# Nanobody Mutations Against a Family I36 Peptidase Inhibitor from Amycolatopsis

The target is a peptidase inhibitor family I36 protein from Amycolatopsis, possibly one domain of it: MRKLRWSHTVVATAAISFLWIGGTAQAAACAELGPDGYQTLKLGMTTQQAKATGEIVPYRGPDPGAGINPECGFYDLTDRPGRPGGLTVLVSPKLGVSYIEGYPGVRTPQGIGIGSTEEALRTAYPDWNPAEPGGQFVPVPENPNAFYEFNAGNGEVDHLGLRSVGQECIE

The starting nanobody, numbered sequentially along its chain: DVQLQESGGGLVQAGGSLRLSCAASGSTSNIYLMGWWRQAPGKEREFVARITRGGRTKLADSVKGRFTISIDSAENTLALQMNRLKPEDTAVYYCFALDRILYWGQGTQVTVSS

This is the structural model for those sequences.
Amino acid sequence: MRKLRWSHTVVATAAISFLWIGGTAQAAACAELGPDGYQTLKLGMTTQQAKATGEIVPYRGPDPGAGINPECGFYDLTDRPGRPGGLTVLVSPKLGVSYIEGYPGVRTPQGIGIGSTEEALRTAYPDWNPAEPGGQFVPVPENPNAFYEFNAGNGEVDHLGLRSVGQECIE
Amino acid sequence: DVQLQESGGGLVQAGGSLRLSCAASGSTSNIYLMGWWRQAPGKEREFVARITRGGRTKLADSVKGRFTISIDSAENTLALQMNRLKPEDTAVYYCFALDRILYWGQGTQVTVSS
């Protein structure tokens, strides 16, 4: 029988005055939309598993309309500024958590998020090609079962998402 | 498999404090996070708090500032310190652990009298 061991080094400040500066110093903390999820929320989690992370709350907005599958579960990230009313997490009845949308302040491990320049996006993700159908989706480094989605307008990223391969929740 | 055993529930007056404990045993090396849910009579289960292996915590808005979640690594024991208890905190409190699947304890009753 193995005993659960947790590190003594954990005196974590879970609610952070966000500090972010390049390198190791932080002026504002940024949340990361990583290769398999956001914080403790991971692609593939069931609804109950996702709720256990504390990262999601029920979506409290109008019906999402065309392009969103009504059979999916609709949720918002707990930490998104300006709650309620955002639809940032979709849960597929087949795949589990299958779509996670970033909000301002969330970045990929390559440092790209809403407000990044299109030039920075193209440098970090050279396969991003909005002129081609489907070119807004790029493979996630380190996770073949996911794509990042980027849209840009006026020379800046205005949309960041992480979605499972084969998900049917969002077009 | 993972087995979870809660303790520390009971009856307390409003404004008082309780400390819940949860011991985890079995195949615990892959546990990603542990935490607490609660269920009041006639209500759905409600997230209370969780802590990750790296020690990052999250608490429900309704308990922020009153509850603290921690792990006693010497005892491999998850704890929930509940201060300034209110009658609306009355519920069965369940310990949970998440790896590839979600494990639950049997629950411990907390009753806060007004």

Every structure here is a computed model, and every change in binding is a structure predictor's judgment of its own modelled interface, not a laboratory measurement.

1. The first mutant carried Tyr32Met, in the CDR1 loop of the starting nanobody, which served as the baseline. The tyrosine side chain hydrogen-bonded to the backbone of the target's Thr40 and packed against target residues Thr40 and Lys42. Tyr32Met: no real change in predicted binding. The baseline stayed as it was. Met32 only grazed the target's Thr40 and Met45, the pose shifted, and a salt bridge between the binder's Asp61 and the target's Arg83 disappeared. These losses would suggest a weaker binder, so the contacts do not explain the tie. Perhaps methionine, still large and hydrophobic, made up for part of what was lost.

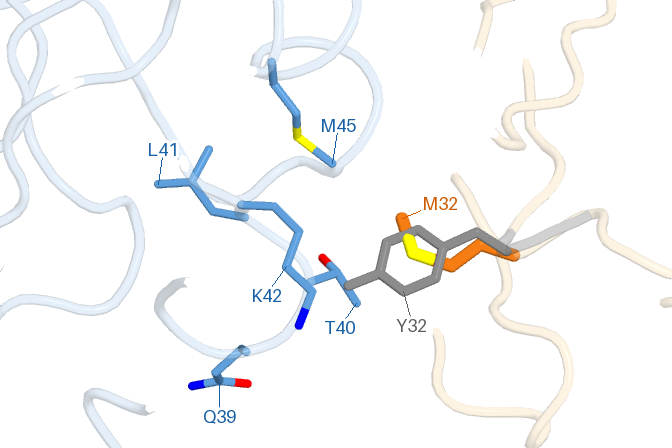
Close-up of Tyr32Met, with the old side chain in gray, the new one in orange and target residues including Thr40, Lys42 and Met45 in blue. Only one of the repeated predictions is pictured each time, with dashes for its possible hydrogen bonds; only those that persist from model to model count as bonds in the text.

2. The next mutant combined Gly26Asp + Arg50Met + Arg53Ile, one mutation in CDR1 and two in CDR2. Gly26 and Arg53 had no steady contact with the target. Arg50 was busy: it hydrogen-bonded to Thr40 and to the backbone of Thr53, packed on Thr53, and formed a salt bridge with the target's Glu55. Our model estimated that the trio strongly diminished binding, and the baseline was kept. No trustworthy placement emerged, so new contacts could not be read. Methionine has no charge with which to answer Glu55, a likely part of the problem, but the three mutations were never separated.

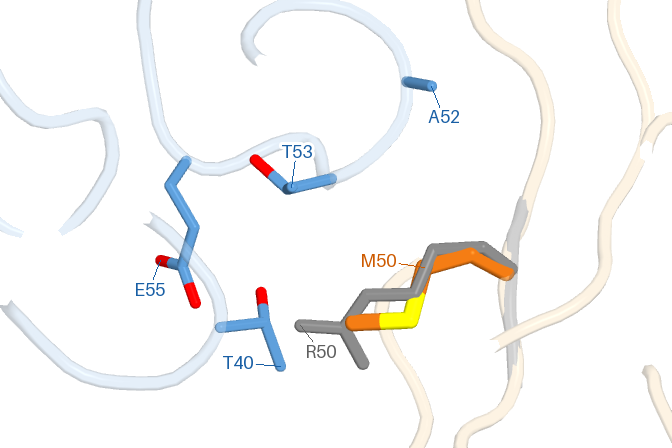
Close-up of Arg50Met, with target residues Thr40, Ala52, Thr53 and Glu55.

3. Arg100Trp came next, in CDR3. In the baseline, residue 100 hydrogen-bonded to the target's Gln49 through its own backbone, not its side chain. The model suggested that Arg100Trp left affinity for the target much lower than before, and the starting design remained the baseline. The predictor could not place this mutant reliably. Because the original hydrogen bond did not depend on the arginine side chain, the trouble may have come from tryptophan's bulk disturbing the loop around it.

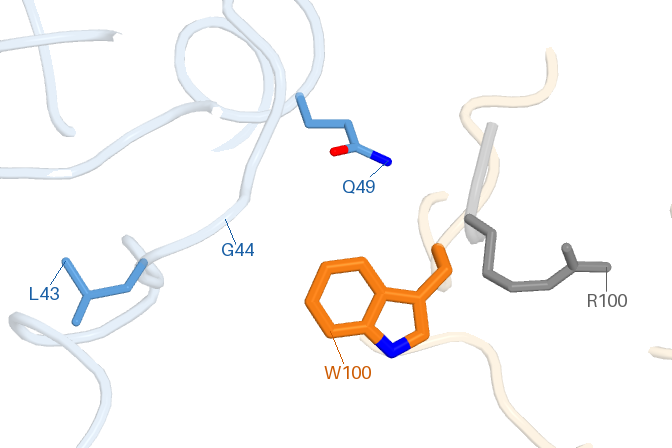
Close-up of Arg100Trp, with target residues Leu43, Gly44 and Gln49.

4. Another CDR3 mutant tested Leu98Glu. Leu98 packed against the target's Gln49, which lies on a helix. The binder with Leu98Glu was predicted to underperform the baseline by a wide margin, so it was dropped. Its pose was too uncertain to show what Glu98 touched. The likely reason is that a charged side chain was a poor substitute for a hydrophobic one at a packed position.

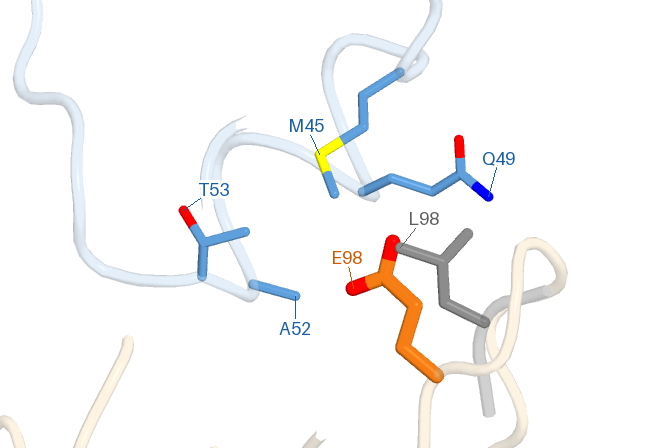
Close-up of Leu98Glu, with target residues Met45, Gln49, Ala52 and Thr53.

5. Three CDR2 mutations were then made together: Ile51Phe + Arg53Val + Thr57Asp. None of the original residues had a steady contact with the target. In the prediction, the trio produced binding roughly equivalent to that of the baseline, which was retained. There were new contacts all the same. Phe51 and Val53 both packed on the target's Trp6, and residue 53 also formed a backbone-to-backbone hydrogen bond with the target's Ser7. Asp57 touched nothing steadily. The added contacts brought no predicted gain, and the model does not show why.

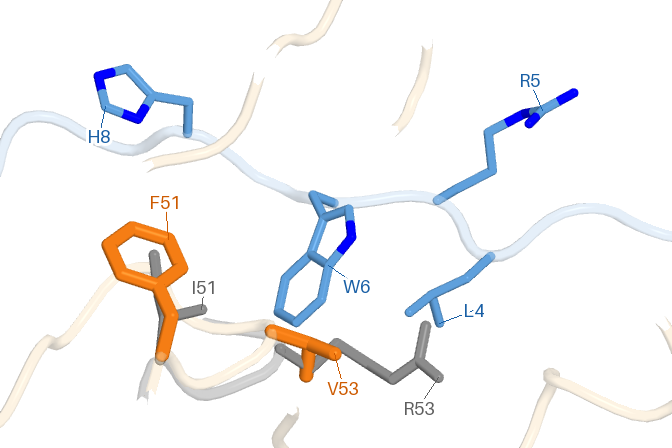
Close-up of Ile51Phe and Arg53Val, with target residues Leu4, Arg5, Trp6 and His8.

6. Thr28Ile returned to CDR1, at a position where the threonine had no steady contact with the target. The predicted effect of Thr28Ile on binding was listed as null, and the baseline did not change. Ile28 made no steady contact either, although the pose shifted. With the side chain away from the interface both before and after, exchanging a polar residue for a hydrophobic one probably had little to act on.

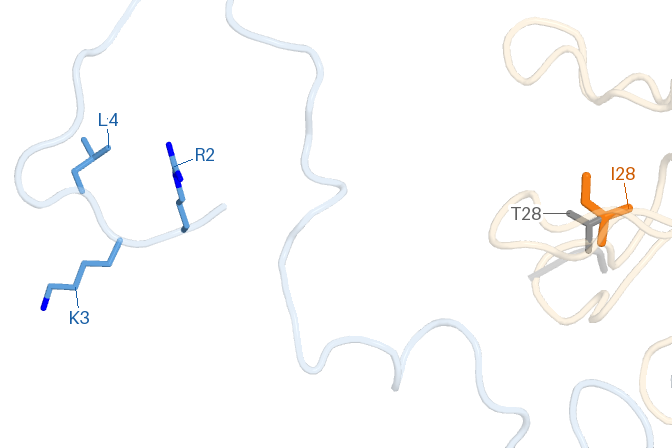
Close-up of Thr28Ile, with target residues Arg2, Lys3 and Leu4.

7. The following mutant joined Tyr32Arg in CDR1 with two CDR3 mutations, giving Tyr32Arg + Asp99Gly + Arg100Gly. Tyr32 had its hydrogen bond to the Thr40 backbone and its packing on Thr40 and Lys42. Asp99 had no steady contact, and residue 100 supplied the backbone hydrogen bond to Gln49. Tyr32Arg + Asp99Gly + Arg100Gly: a worse binder, by prediction. The starting design stayed in place. No dependable pose was found. An arginine near the target's positively charged Lys42 could be unfavorable, and two added glycines could loosen CDR3, but the combination cannot say which mattered.

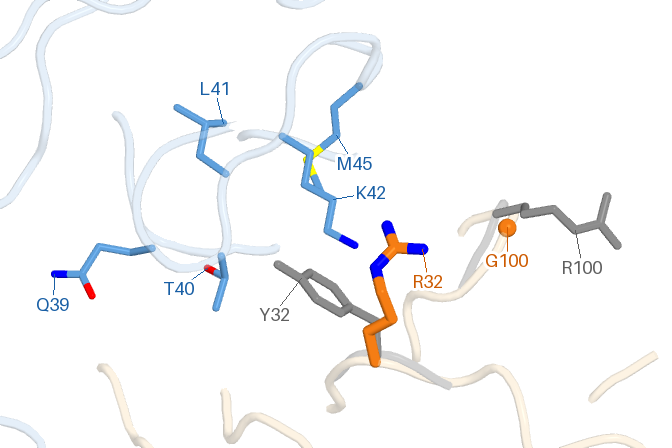
Close-up of Tyr32Arg and Arg100Gly laid onto the earlier design's pose, with target residues including Thr40, Lys42 and Met45.

8. Thr28Asn revisited the CDR1 position where threonine made no steady contact. Our model estimated that Thr28Asn did not appreciably change binding, and the starting design was still the baseline. Asn28 also stayed clear of the target. The pose shifted, and the salt bridge between the binder's Asp61 and the target's Arg83 was lost, yet the ranking held. As with isoleucine here, a side chain that does not reach the target probably has little direct influence.

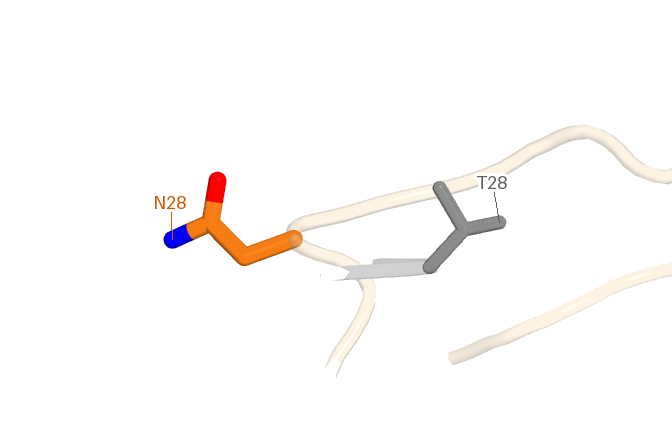
Close-up of Thr28Asn with the old binder laid onto the new pose, where no target residue is close enough to be drawn.

9. Gly26Glu also fell in CDR1, replacing a glycine that had no steady contact with the target. The model suggested that Gly26Glu left affinity for the target higher than before. The mutation was carried forward, and the starting design plus Gly26Glu became the new baseline. Glu26 made no steady contact, though the pose shifted, so the contacts do not explain the gain. The change added negative charge and bulk, but how either might have helped is not visible in the model.

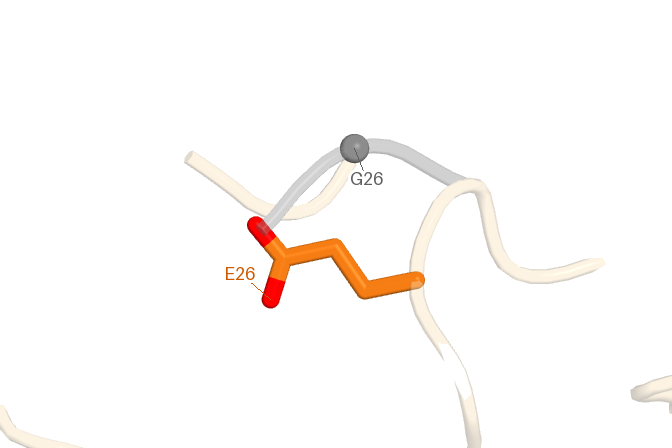
Close-up of Gly26Glu with the old binder laid onto the new pose, where no target residue is close enough to be drawn.

10. Gly54Asp, in CDR2, was added to the baseline containing Glu26. Gly54 of the binder had no steady contact with the target. The binder with Gly54Asp was predicted to outbind the baseline, so this mutation was kept too, and the baseline now held Gly26Glu + Gly54Asp. Asp54 made no steady contact of its own. Here again an acidic residue replaced glycine and the prediction improved without a contact to account for it.

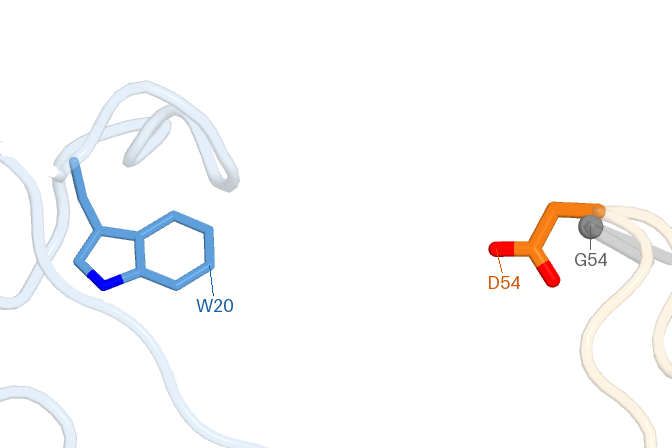
Close-up of Gly54Asp, with target residue Trp20.

11. Tyr32Ser went back to the CDR1 tyrosine. In the current baseline, Tyr32 hydrogen-bonded to the backbone of Thr40 and packed on the target's Thr40, Lys42 and Met45. Compared with the baseline, Tyr32Ser in the binder produced looser predicted binding, and it was not adopted. Ser32 had no steady contact, and the pose shifted. Serine is probably too small to fill the space the aromatic ring had occupied. The larger methionine had held level at this position, though against the earlier baseline.

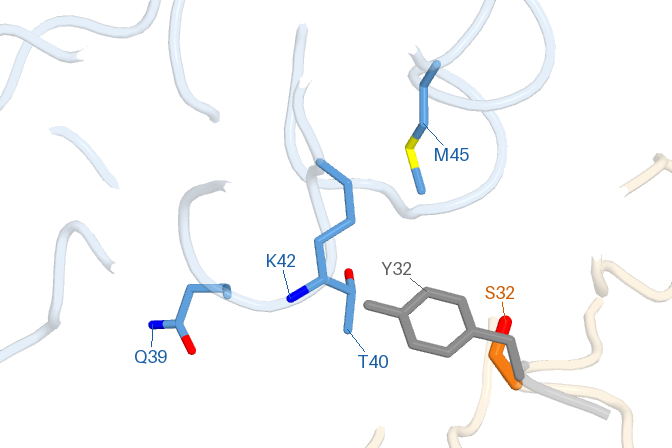
Close-up of Tyr32Ser, with target residues Gln39, Thr40, Lys42 and Met45.

12. Leu33Gln changed the neighboring CDR1 residue, a leucine that packed on the target's Thr40 and Thr53. The entry for Leu33Gln listed its predicted effect on binding as strongly unfavorable, and the baseline was unchanged. The mutant had no reliable pose from which to read contacts. Glutamine is close to leucine in size but polar, so the loss of a hydrophobic side chain in a packed spot is the likeliest cause.

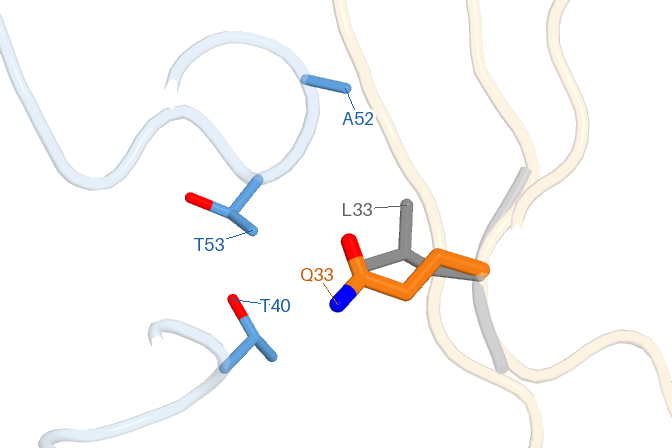
Close-up of Leu33Gln laid onto the earlier design's pose, with target residues Thr40, Ala52 and Thr53.

13. A triple mutant spread its mutations over all three CDRs: Asn30Gly + Arg53Ser + Phe96Thr. Asn30 and Arg53 had no steady contact, while Phe96 packed on the target's Ala52. Asn30Gly + Arg53Ser + Phe96Thr: a better binder, in the model's estimate. All three were carried forward, joining Gly26Glu + Gly54Asp in the baseline. None of the new residues touched the target steadily, so the packing on Ala52 from position 96 was evidently not essential to the prediction. The contacts do not explain the gain, and no single mutation can be credited with it.

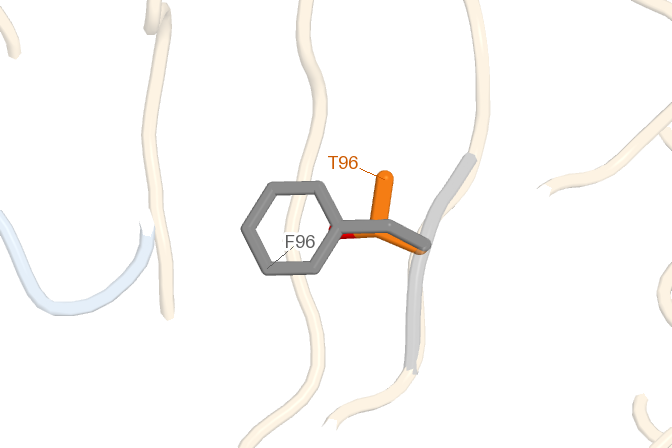
Close-up of Phe96Thr with the old binder laid onto the new pose, where no target residue is close enough to be drawn.

14. Thr52Tyr placed a large aromatic residue in CDR2, where the binder's Thr52 had made only light contact with the target's Thr40. Our model estimated that Thr52Tyr diminished binding severely, and the baseline stood. The predictor settled on no convincing pose. A plausible reason is size: a position that suited a small threonine close to the target may have had no room for a tyrosine ring.

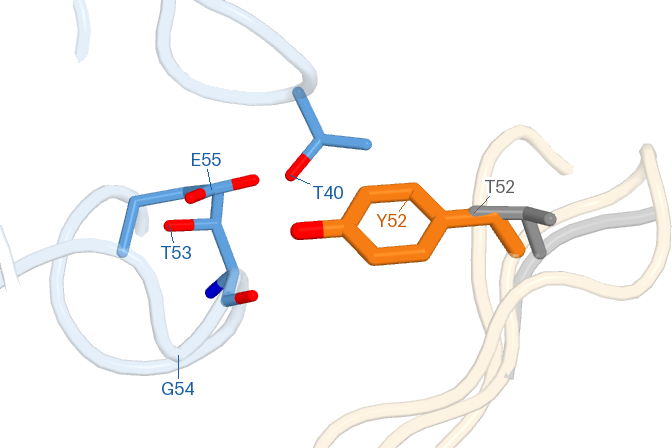
Close-up of Thr52Tyr laid onto the earlier design's pose, with target residues Thr40, Thr53, Gly54 and Glu55.

15. Lys58Thr altered a charged CDR2 residue. Lys58 packed on the target's Gly54 and Glu55 and formed salt bridges with Glu55 and Asp79. The model suggested that Lys58Thr left affinity for the target far lower than before, and the mutation was set aside. The pose could not be trusted, so any contacts of Thr58 remain unknown. Threonine is shorter and uncharged, and it could not replace the lysine's pairing with two acidic residues, which probably explains much of the drop.

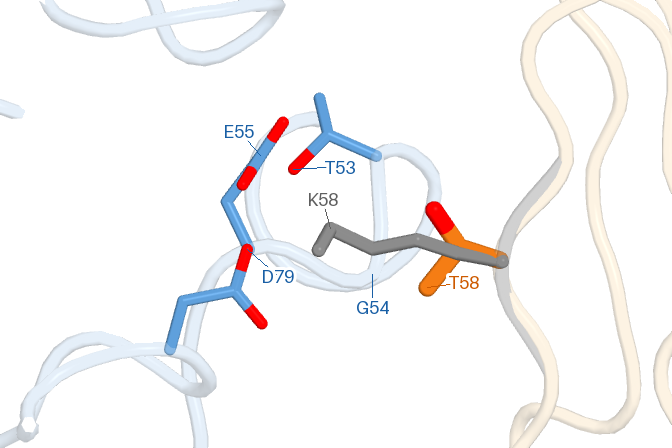
Close-up of Lys58Thr laid onto the earlier design's pose, with target residues Thr53, Gly54, Glu55 and Asp79.

16. Leu33Phe tried a different hydrophobic residue at position 33. In the current baseline, Leu33 packed on the target's Ala52 and Thr53. The binder with Leu33Phe was predicted to underperform the baseline by a large margin, and leucine was retained. Phe33 still packed on Ala52 and Thr53, and the binder's Phe47 and Arg50 even gained packing on Thr53 and Thr40 respectively. The contact list therefore does not explain the fall. The pose did shift, and the bulkier ring may have fitted poorly.

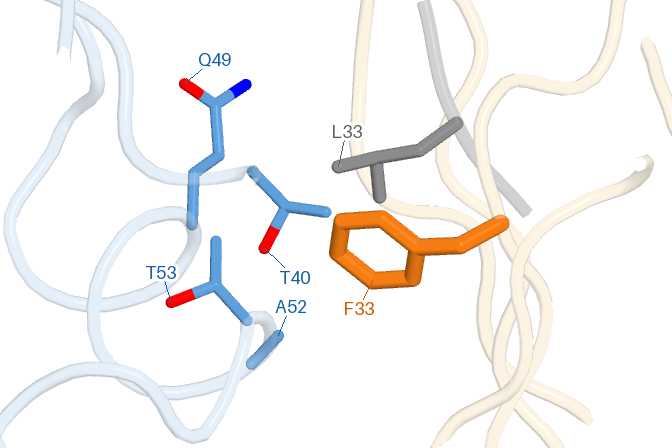
Close-up of Leu33Phe, with target residues Thr40, Gln49, Ala52 and Thr53.

17. Leu98Val made a conservative change in CDR3, where Leu98 packed on the target's Gln49. Compared with the baseline, Leu98Val in the binder produced much looser predicted binding, so the baseline kept its leucine. Val98 made only light contact with Gln49 and Ala52, the pose shifted, and the binder's Leu102 lost its packing on Ala52. Valine is hydrophobic but shorter, and it probably could not fill the same space.

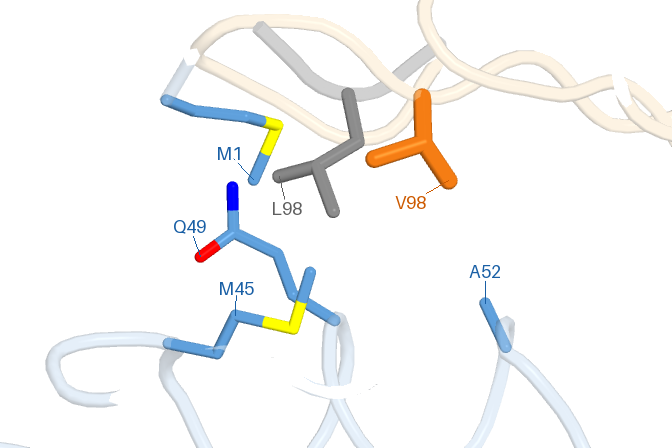
Close-up of Leu98Val, with target residues Met1, Met45, Gln49 and Ala52.

18. Leu102Met, also in CDR3, replaced a leucine that packed on the target's Gln48 and Ala52. The entry for Leu102Met listed its predicted effect on binding as null, and the baseline was left unchanged. Met102 packed on the same two residues. Both side chains are hydrophobic and similar in size, which fits the even result.

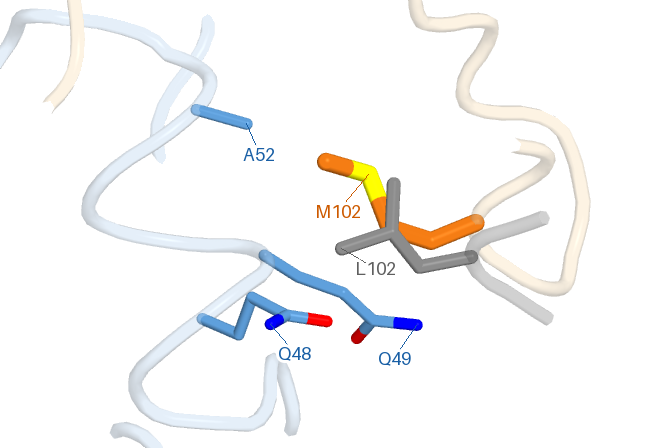
Close-up of Leu102Met, with target residues Gln48, Gln49 and Ala52.

The best design overall was therefore the starting nanobody with Gly26Glu + Asn30Gly + Arg53Ser + Gly54Asp + Phe96Thr. It was predicted to bind far better than the start, with a confidently modelled interface. Its sequence: DVQLQESGGGLVQAGGSLRLSCAASESTSGIYLMGWWRQAPGKEREFVARITSDGRTKLADSVKGRFTISIDSAENTLALQMNRLKPEDTAVYYCTALDRILYWGQGTQVTVSS

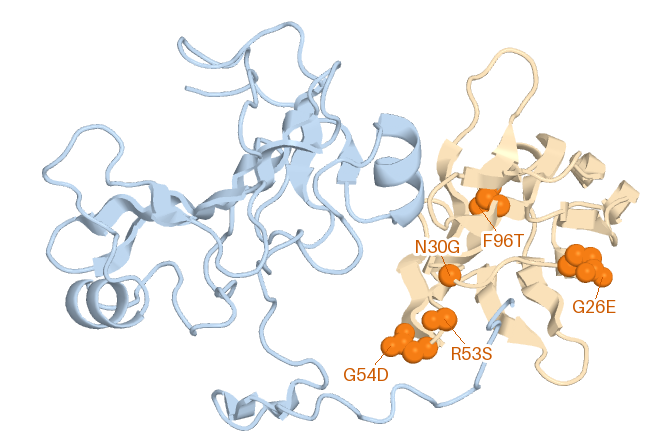
The whole final complex, with the target in pale blue, the binder in pale orange and the side chains that differ from the start as orange spheres.

What did this target want from a binder? The predictions favored hydrophobic side chains of the right size against its helix around Gln48, Gln49, Ala52 and Thr53. Leucine was the best residue tried at binder positions 33 and 98: a polar or larger residue at 33, and a charged or shorter one at 98, all ranked far lower. Position 102 was more forgiving, accepting leucine or methionine.

The target's acidic residues, Glu55 and Asp79, favored positive charge opposite them. Lys58 met both, and losing it was costly in the model. Arg50 also paired with Glu55, but it was replaced only alongside other mutations, so its importance is likely rather than shown.

Near the target's Thr40, the predictions favored a large side chain at position 32. Tyrosine and methionine ranked alike, while serine was worse; arginine was tried only in a group. Position 52 favored a small residue over tyrosine, and position 100 favored arginine over tryptophan.

Contacts alone were an imperfect guide. Acidic residues at positions 26 and 54 were favored without touching the target, although aspartate at 26 also appeared in a group that failed. New packing on Trp6 earned nothing, and the packing from Phe96 proved dispensable. For a next design, the predictions favor preserving Leu33, Lys58 and Leu98, keeping Arg50 as a precaution, and avoiding polar or oversized replacements in the packed center.